# Nanobody mutations against a Mucilaginibacter stress responsive alpha/beta barrel protein

An aspartate on one of the target's helices sits in the middle of this site, ringed by aromatic and basic side chains from a nanobody. The target is a stress responsive alpha/beta barrel protein from Mucilaginibacter. None of these binders has been made or assayed; all structures and binding effects are predictions.

Target sequence: MITDAFVHNVFFWLKNPADTATFVEGVKGLANIKHLRDVHVGVPVPSDKPIIESSYHVSLLTIFNSVEDHDLYQVDPIHEDFLANYVKQYVERVMVTDSVDA

Starting nanobody: QVQLVESGGGLVQAGGSLRLSCAASGFTGSIEFSRWYRQAPGKEREWVAAIRVDRDATYYADSVKGRFTISRDNAKNTVYLQMNSLKPEDTAVYYCNVREWLENFGVDSYWGQGTQVTVSA

Predicted complex (target, then binder):
């Protein structure tokens, strides 16, 4: 069980789905930020079931040891470069969930 | 449109102090972070200090802890960086950055033009 965690989950809808591979490379660059506990970069599993959200193009799961580590990740220059060079250019919409231990 | 105007840079001797200001206007959403970054010649831009507005929490890079203080004046929508005990290695262009939470689009960030800080030996 993942415990003692701040979990930051992000789903990206791209302006042009053909850019998915390029955007994934940008997202993978976030793994170089030293405040992360763990990270997963994904693409949706295709589904026709209405309850399964599969219309996004790229998913990012980040796990931190604390809210403070999450804040430090967000201020890292690598994160700012990602926003400027990848999110602003390629992303149409995001959905974000933040959670801590129940 | 968001505009950030930095001021307070200059030339100072080692051990001296400067206060940087960043006046912000044009925000339509909620400010998430107000931050300071710096870039020395031939180096990559580095983060210096941040204030997370909703928790009133402050964070500092290890290289400036105990010497620099970030603060915010909500009435003036202005962020400050008080820099004490300055060292020659603090010489850089200092950039103000504000991250705004935008409904339905997550976040966007905005940069000031930069203000030069030069610390002489």
């Amino acid at each position: 069980m993942i415990t003692d965690a701040f979990v930051h989950n992000v789903f990206f809808w791209l302006k042009n789905p053909a850019d998915t591979a390029t955007f994934v490379e940008g997202v993978k660059g976030l793994a170089n930020i030293k405040h992360l506990r763990d990270v997963h970069v994904g693409v949706p599993v295709p589904s026709d079931k209405p309850i399964i959200e599969s219309s996004y193009h790229v998913s990012l799961l980040t796990i931190f040891n604390s809210v403070e580590d999450h804040d430090l990740y967000q201020v890292d220059p690598i994160h700012e470069d990602f926003l400027a060079n990848y999110v602003k250019q390629y992303v149409e919409r995001v959905m974000v969930t933040d959670s801590v231990d129940a | 449109q968001v505009q950030l105007v930095e001021s307070g840079g200059g030339l100072v001797q080692a051990g001296g102090s400067l206060r940087l200001s960043c006046a912000a206007s044009g925000f339509t959403g909620s400010i998430e972070f107000s931050r300071w970054y710096r870039q020395a010649p031939g180096k990559e831009r580095e983060w210096v200090a941040a204030i997370r507005v909703d928790r009133d929490a402050t964070y500092y890079a290890d290289s400036v802890k105990g010497r620099f203080t970030i603060s915010r004046d909500n009435a003036k929508n202005t962020v400050y960086l008080q820099m004490n005990s300055l060292k020659p290695e603090d010489t850089a262009v200092y950039y103000c950055n504000v991250r705004e939470w935008l409904e339905n689009f997550g976040v966007d960030s905005y940069w000031g033009q930069g203000t030069q800080v030069t610390v002489s030996a």

That aspartate is target D71, met by binder F33, R52, R55 and Y59. Binder W47 covers target L72 and V75, while binder R35, R99 and S109 converge on target E80. Numbering is sequential along each chain and follows no antibody scheme. Every mutation is made in the incumbent, the best binder so far.

## Mutant 1: Y59F and R99Y

Y59 in CDR2 lies against target E68, D71 and L72, hydrogen bonding to D71. R99 in CDR3 forms a salt bridge with target E80, hydrogen bonds to Q74 and H79, and touches L83. With both changed, predicted binding is impaired.

No reliable pose emerges. Losing the tyrosine hydroxyl, the arginine charge or both plausibly loosens the hold on the target's acids.

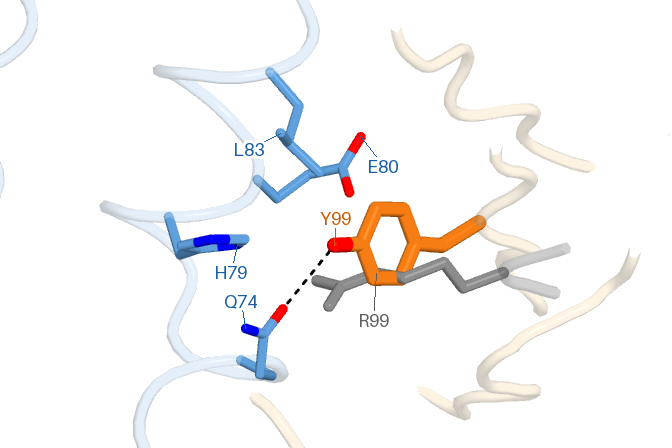
R99Y, with the old side chain gray, the new one orange, and target Q74, H79, E80 and L83 blue. The close-ups each come from a single predicted structure, whose polar contacts are dashed; the text follows the consensus of the predictions, so the two can differ.

## Mutant 2: R52K and S109N

R52 in CDR2 pairs with target D71, and S109 in CDR3 hydrogen bonds to target E80. The binder carrying both mutations outperforms the incumbent in predicted binding and replaces it.

K52 keeps the salt bridge and also nestles against D71, while N109 keeps the hydrogen bond. Binder R35 and Y37 lose contact with target V75, and W47 with target L72. A better fit around the acids may outweigh those losses, though neither mutation can be credited alone.

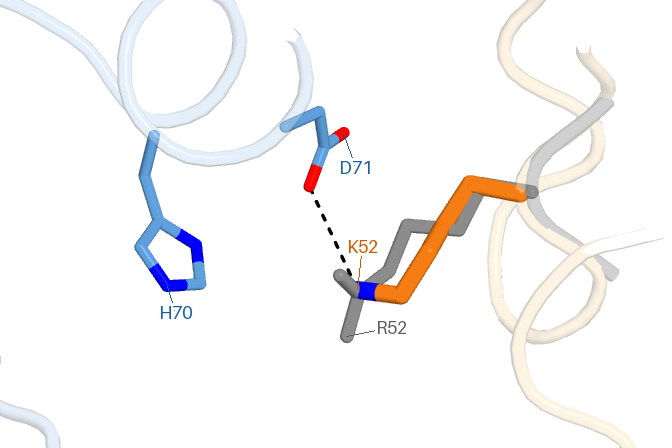
R52K beside target H70 and D71.

## Mutant 3: Y59L and R99S

Y59 spans target E68, D71 and L72, and R99 holds target Q74, E80 and L83. In silico, this mutant's affinity declines sharply relative to the incumbent.

The binder cannot be placed with confidence. Leucine lacks the ring and hydroxyl, and serine is short and neutral, so both sets of contacts probably suffer.

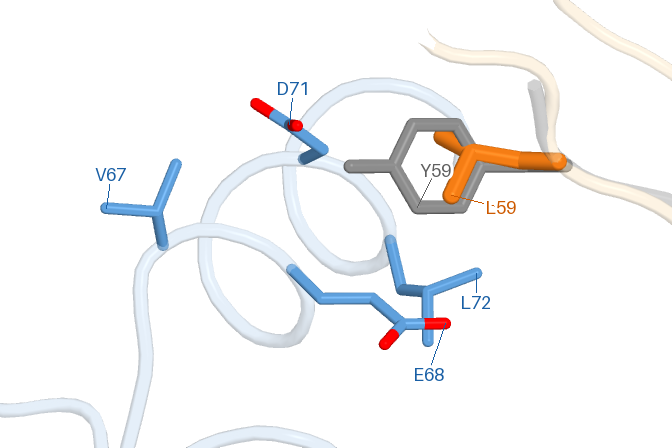
Y59L beside target V67, E68, D71 and L72.

## Mutant 4: G106Y and N109Y

In CDR3, G106 grazes target V94 and N109 hydrogen bonds to target E80. Per the model, the two tyrosines lower affinity.

Y109 keeps the bond and leans on E80, while Y106 finds no lasting partner. These contacts do not explain the decline; replacing glycine may restrict the loop's shape.

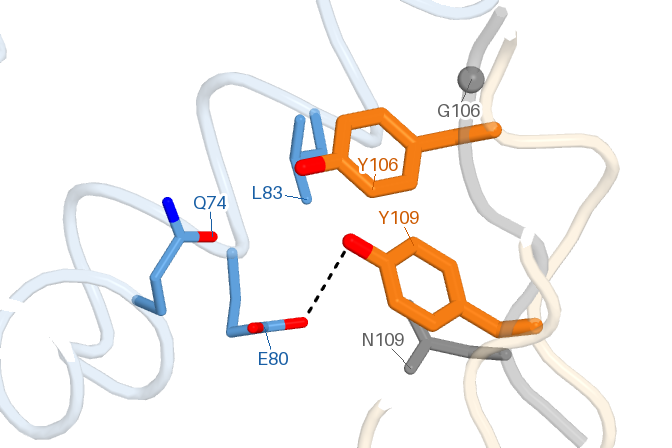
N109Y and G106Y with target Q74, E80 and L83.

## Mutant 5: K52R and R55K

Both CDR2 residues form salt bridges with target D71, and R55 also touches target V67. Swapping them is expected to lower affinity greatly.

No dependable pose is found. Net charge is unchanged, which suggests that the reach and shape of each basic side chain matter.

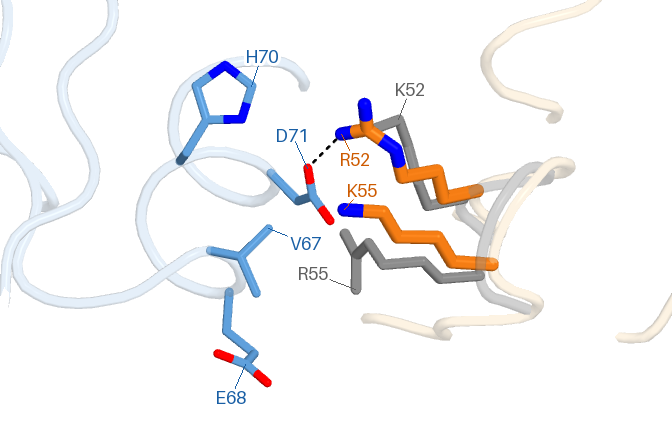
K52R and R55K with target V67, E68, H70 and D71.

## Mutant 6: S34M and E103G

Neither S34 in CDR1 nor E103 in CDR3 touches the target consistently. Predicted affinity goes up, and both mutations join the incumbent.

M34 still has no steady partner, G103 only brushes target V94, and binder R99 loses contact with target L83. The gain may be indirect, through internal packing, a freer loop or less negative charge near an acidic target.

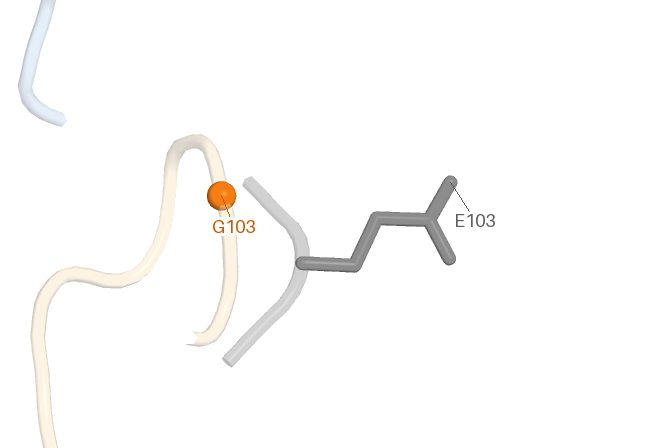
E103G, with no target residue near enough to draw.

## Mutant 7: K52R and N109S

K52 pairs with target D71, and N109 bonds to target E80. Both return to their starting identities, and what follows is a predicted impairment.

The salt bridge and hydrogen bond survive, but R52 lacks lysine's packing against D71. Binder Y37, W47 and R99 regain contacts with target V75, L72 and H79, respectively. As in mutant 2, the lysine and asparagine pair appears to count for more than such contacts.

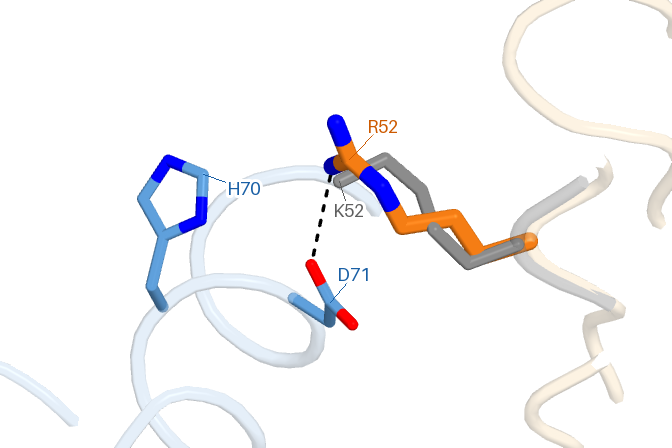
K52R beside target H70 and D71.

## Mutant 8: I31V and K52R

I31 in CDR1 has no stable target contact, while K52 rests against target D71 and pairs with its charge. This mutant is predicted to underperform the incumbent by a wide margin.

V31 also lacks a partner, and R52 keeps only the salt bridge. That small difference hardly explains so large a drop; valine may also alter how CDR1 is supported.

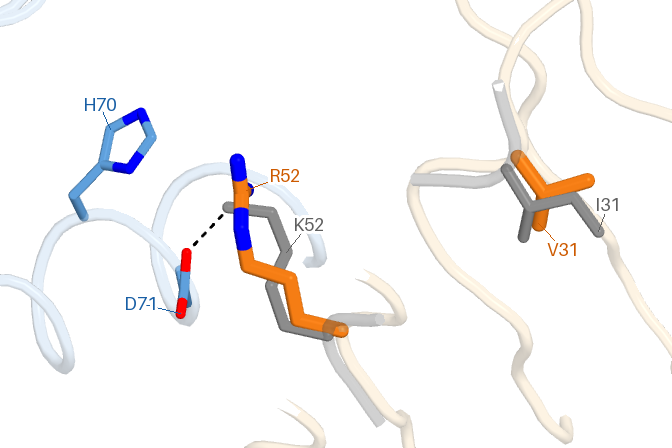
K52R and I31V with target H70 and D71.

## Mutant 9: R35L and N109L

R35 in CDR1 forms a salt bridge with target E80, to which binder N109 hydrogen bonds. Computed affinity declines relative to the incumbent.

L35 settles against target V75, and L109 against target L83 and A84. Binder Y37, W47 and A50 gain contacts around target L72 and V75, while K52 loses its packing on target D71. The added nonpolar contact seemingly cannot repay removing both polar groups from beside E80.

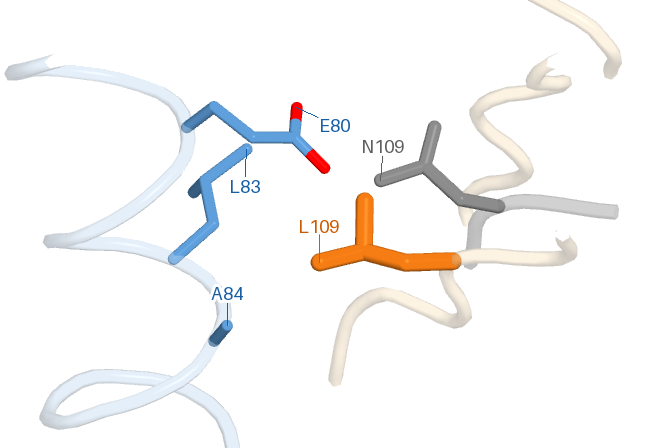
N109L beside target E80, L83 and A84.

## Mutant 10: R99L and W101I

R99 hydrogen bonds to the side chain and backbone of target Q74 and pairs with E80. W101, also in CDR3, skims target V96. Per the model, these mutations lower affinity steeply.

L99 only grazes target L83, and I101 makes no lasting contact. Losing the arginine's polar network is the likeliest cause, and a new salt bridge from binder D108 to target K88 does not compensate.

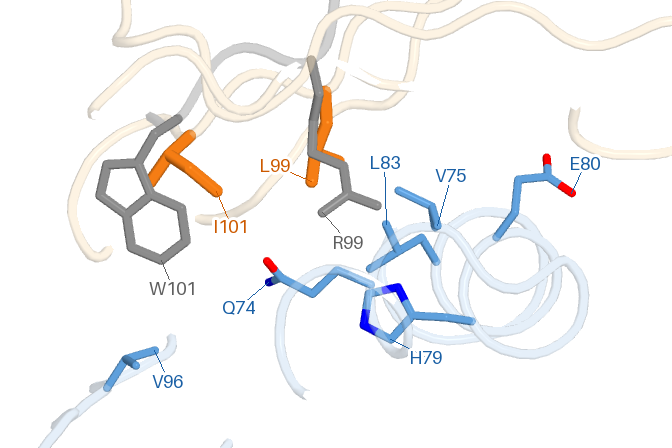
R99L and W101I with target Q74, V75, H79, E80, L83 and V96.

## Mutant 11: Y59S and W101M

Y59 covers target E68, D71 and L72, whereas W101 just reaches target V96. Introducing these mutations lowers modelled affinity greatly.

There is no trustworthy pose to inspect. Serine keeps a hydroxyl but probably cannot carry it to D71 or replace the ring's packing. W101M may contribute too.

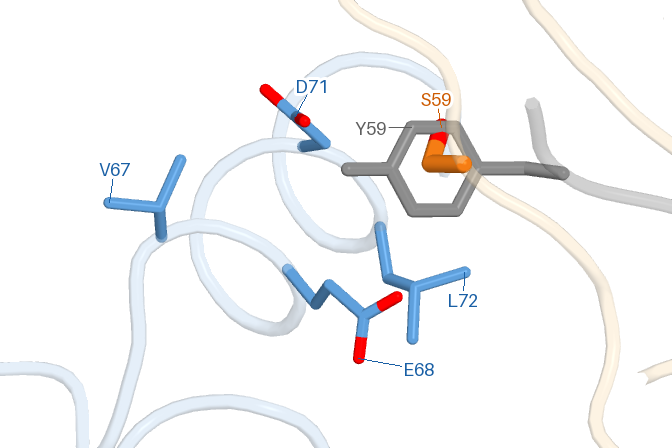
Y59S beside target V67, E68, D71 and L72.

## Mutant 12: K52R and N109H

K52 engages target D71, and N109 engages target E80. Predicted affinity stays about the same, so the incumbent stands.

Here R52 both packs and pairs with D71, H109 hydrogen bonds to E80, and binder R99 regains target L83. Arginine at 52 thus seems tolerable in some settings, or histidine may offset its cost.

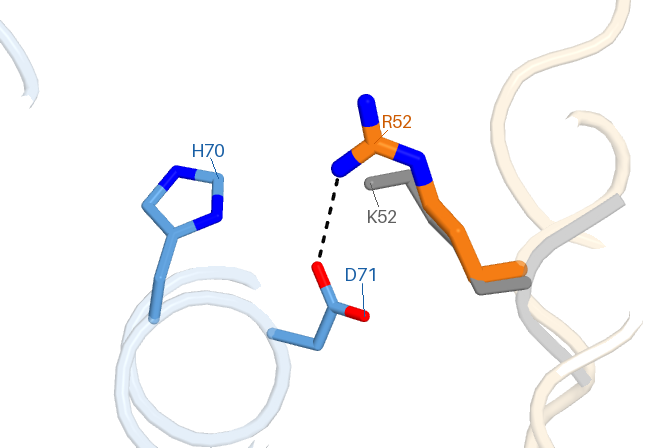
K52R near target H70 and D71.

## Mutant 13: A50M and K52Y

A50 in CDR2 lightly touches target V75, and K52 forms its salt bridge with target D71. With both enlarged, predicted binding is severely impaired.

M50 presses on target D71 and V75. Y52 contacts and hydrogen bonds to D71, but offers no charge. Binder F33 loses target D71 and Q74, and binder N104 loses a backbone hydrogen bond to target V94, although W101 gains contact there. Crowding and the missing salt bridge are both plausible causes.

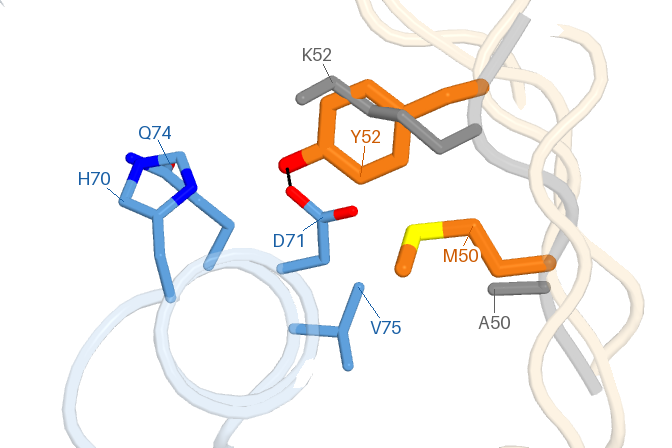
K52Y and A50M with target H70, D71, Q74 and V75.

## Mutant 14: Y59T and N109S

Y59 lies along target E68, D71 and L72, and N109 bonds to target E80. In silico, affinity falls far below the incumbent's.

The pose is again uncertain. Threonine is probably too short to stand in for tyrosine, and N109S may add to the loss.

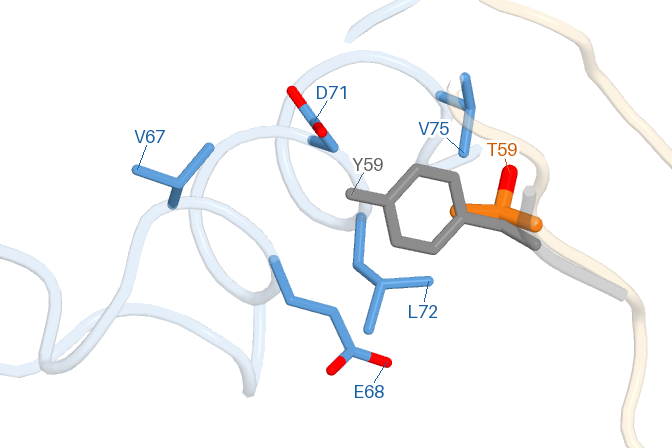
Y59T beside target V67, E68, D71, L72 and V75.

## Mutant 15: R35N and F105Y

R35 pairs with target E80, and F105 in CDR3 brushes target E92. The binder carrying both mutations is predicted to outperform the incumbent, and takes its place.

N35 gives up the salt bridge and just touches target V75, while Y105 has no steady contact. Binder Y37 regains its hydrogen bond to the V75 backbone, and W47 its contact with target L72. A smaller residue at 35 may let the framework sit closer, but those contacts also return in mutants 7 and 9, so they are not a full explanation.

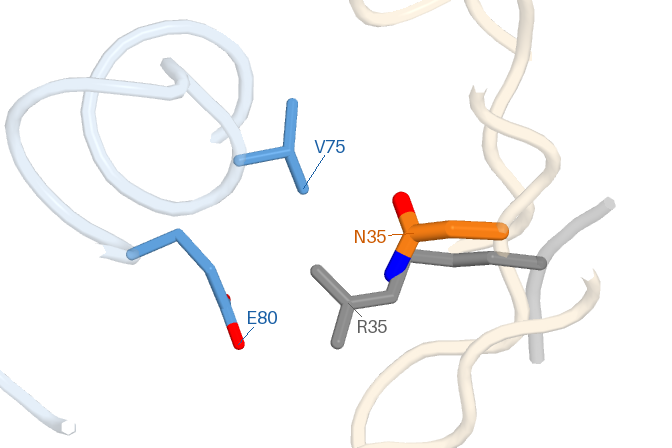
R35N beside target V75 and E80.

## Mutant 16: K52N and G106P

K52 pairs with target D71, and G106 skims target V94. Per the model, these mutations lower affinity.

N52 touches and hydrogen bonds to D71 without a salt bridge. P106 lies against target V87, V91 and E92, and binder D108 pairs with target K88. The lost charge, a stiffer loop or both presumably outweigh these additions.

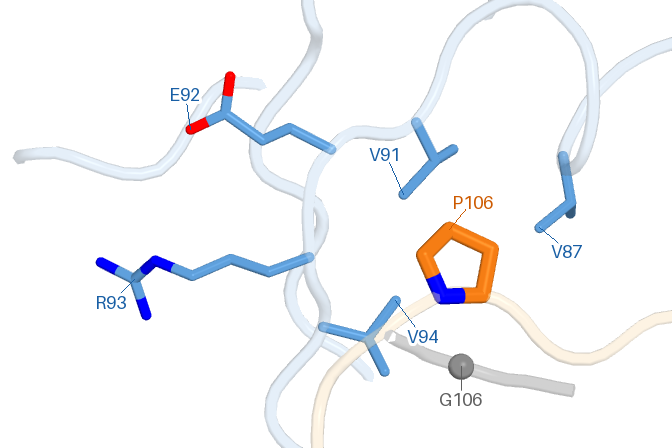
G106P beside target V87, V91, E92, R93 and V94.

## The final design

Mutant 15 is the overall best, carrying S34M, R35N, R52K, E103G, F105Y and S109N. Its predicted binding is far better than the starting nanobody's, and its interface is modelled with moderate confidence.

Final sequence: QVQLVESGGGLVQAGGSLRLSCAASGFTGSIEFMNWYRQAPGKEREWVAAIKVDRDATYYADSVKGRFTISRDNAKNTVYLQMNSLKPEDTAVYYCNVREWLGNYGVDNYWGQGTQVTVSA

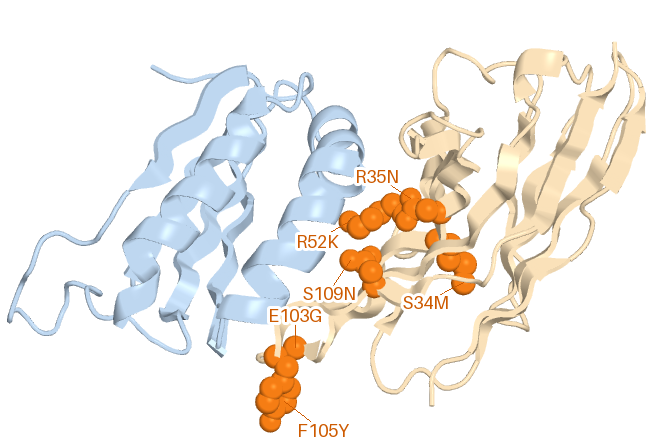
The final complex, with the target pale blue, the binder pale orange and side chains that differ from the start as orange spheres.

## What this target wants

Around target D71, the predictions favor basic side chains and aromatic rings: binder K52, R55, F33 and Y59. At target Q74 and E80, they favor the long, charged binder R99, with a hydrogen bond donor such as asparagine at 109. Binder position 35 need not be charged. Framework Y37, W47 and W111, with CDR3 V107, complete the contact from target L72 to L83.

The predictions argue against replacing binder Y59 or R99, neutralizing position 52, crowding positions 50 and 52, or making both 35 and 109 nonpolar. Both mutants that replace G106 also fare worse. Because mutations always come in pairs here, each single-position preference remains an inference.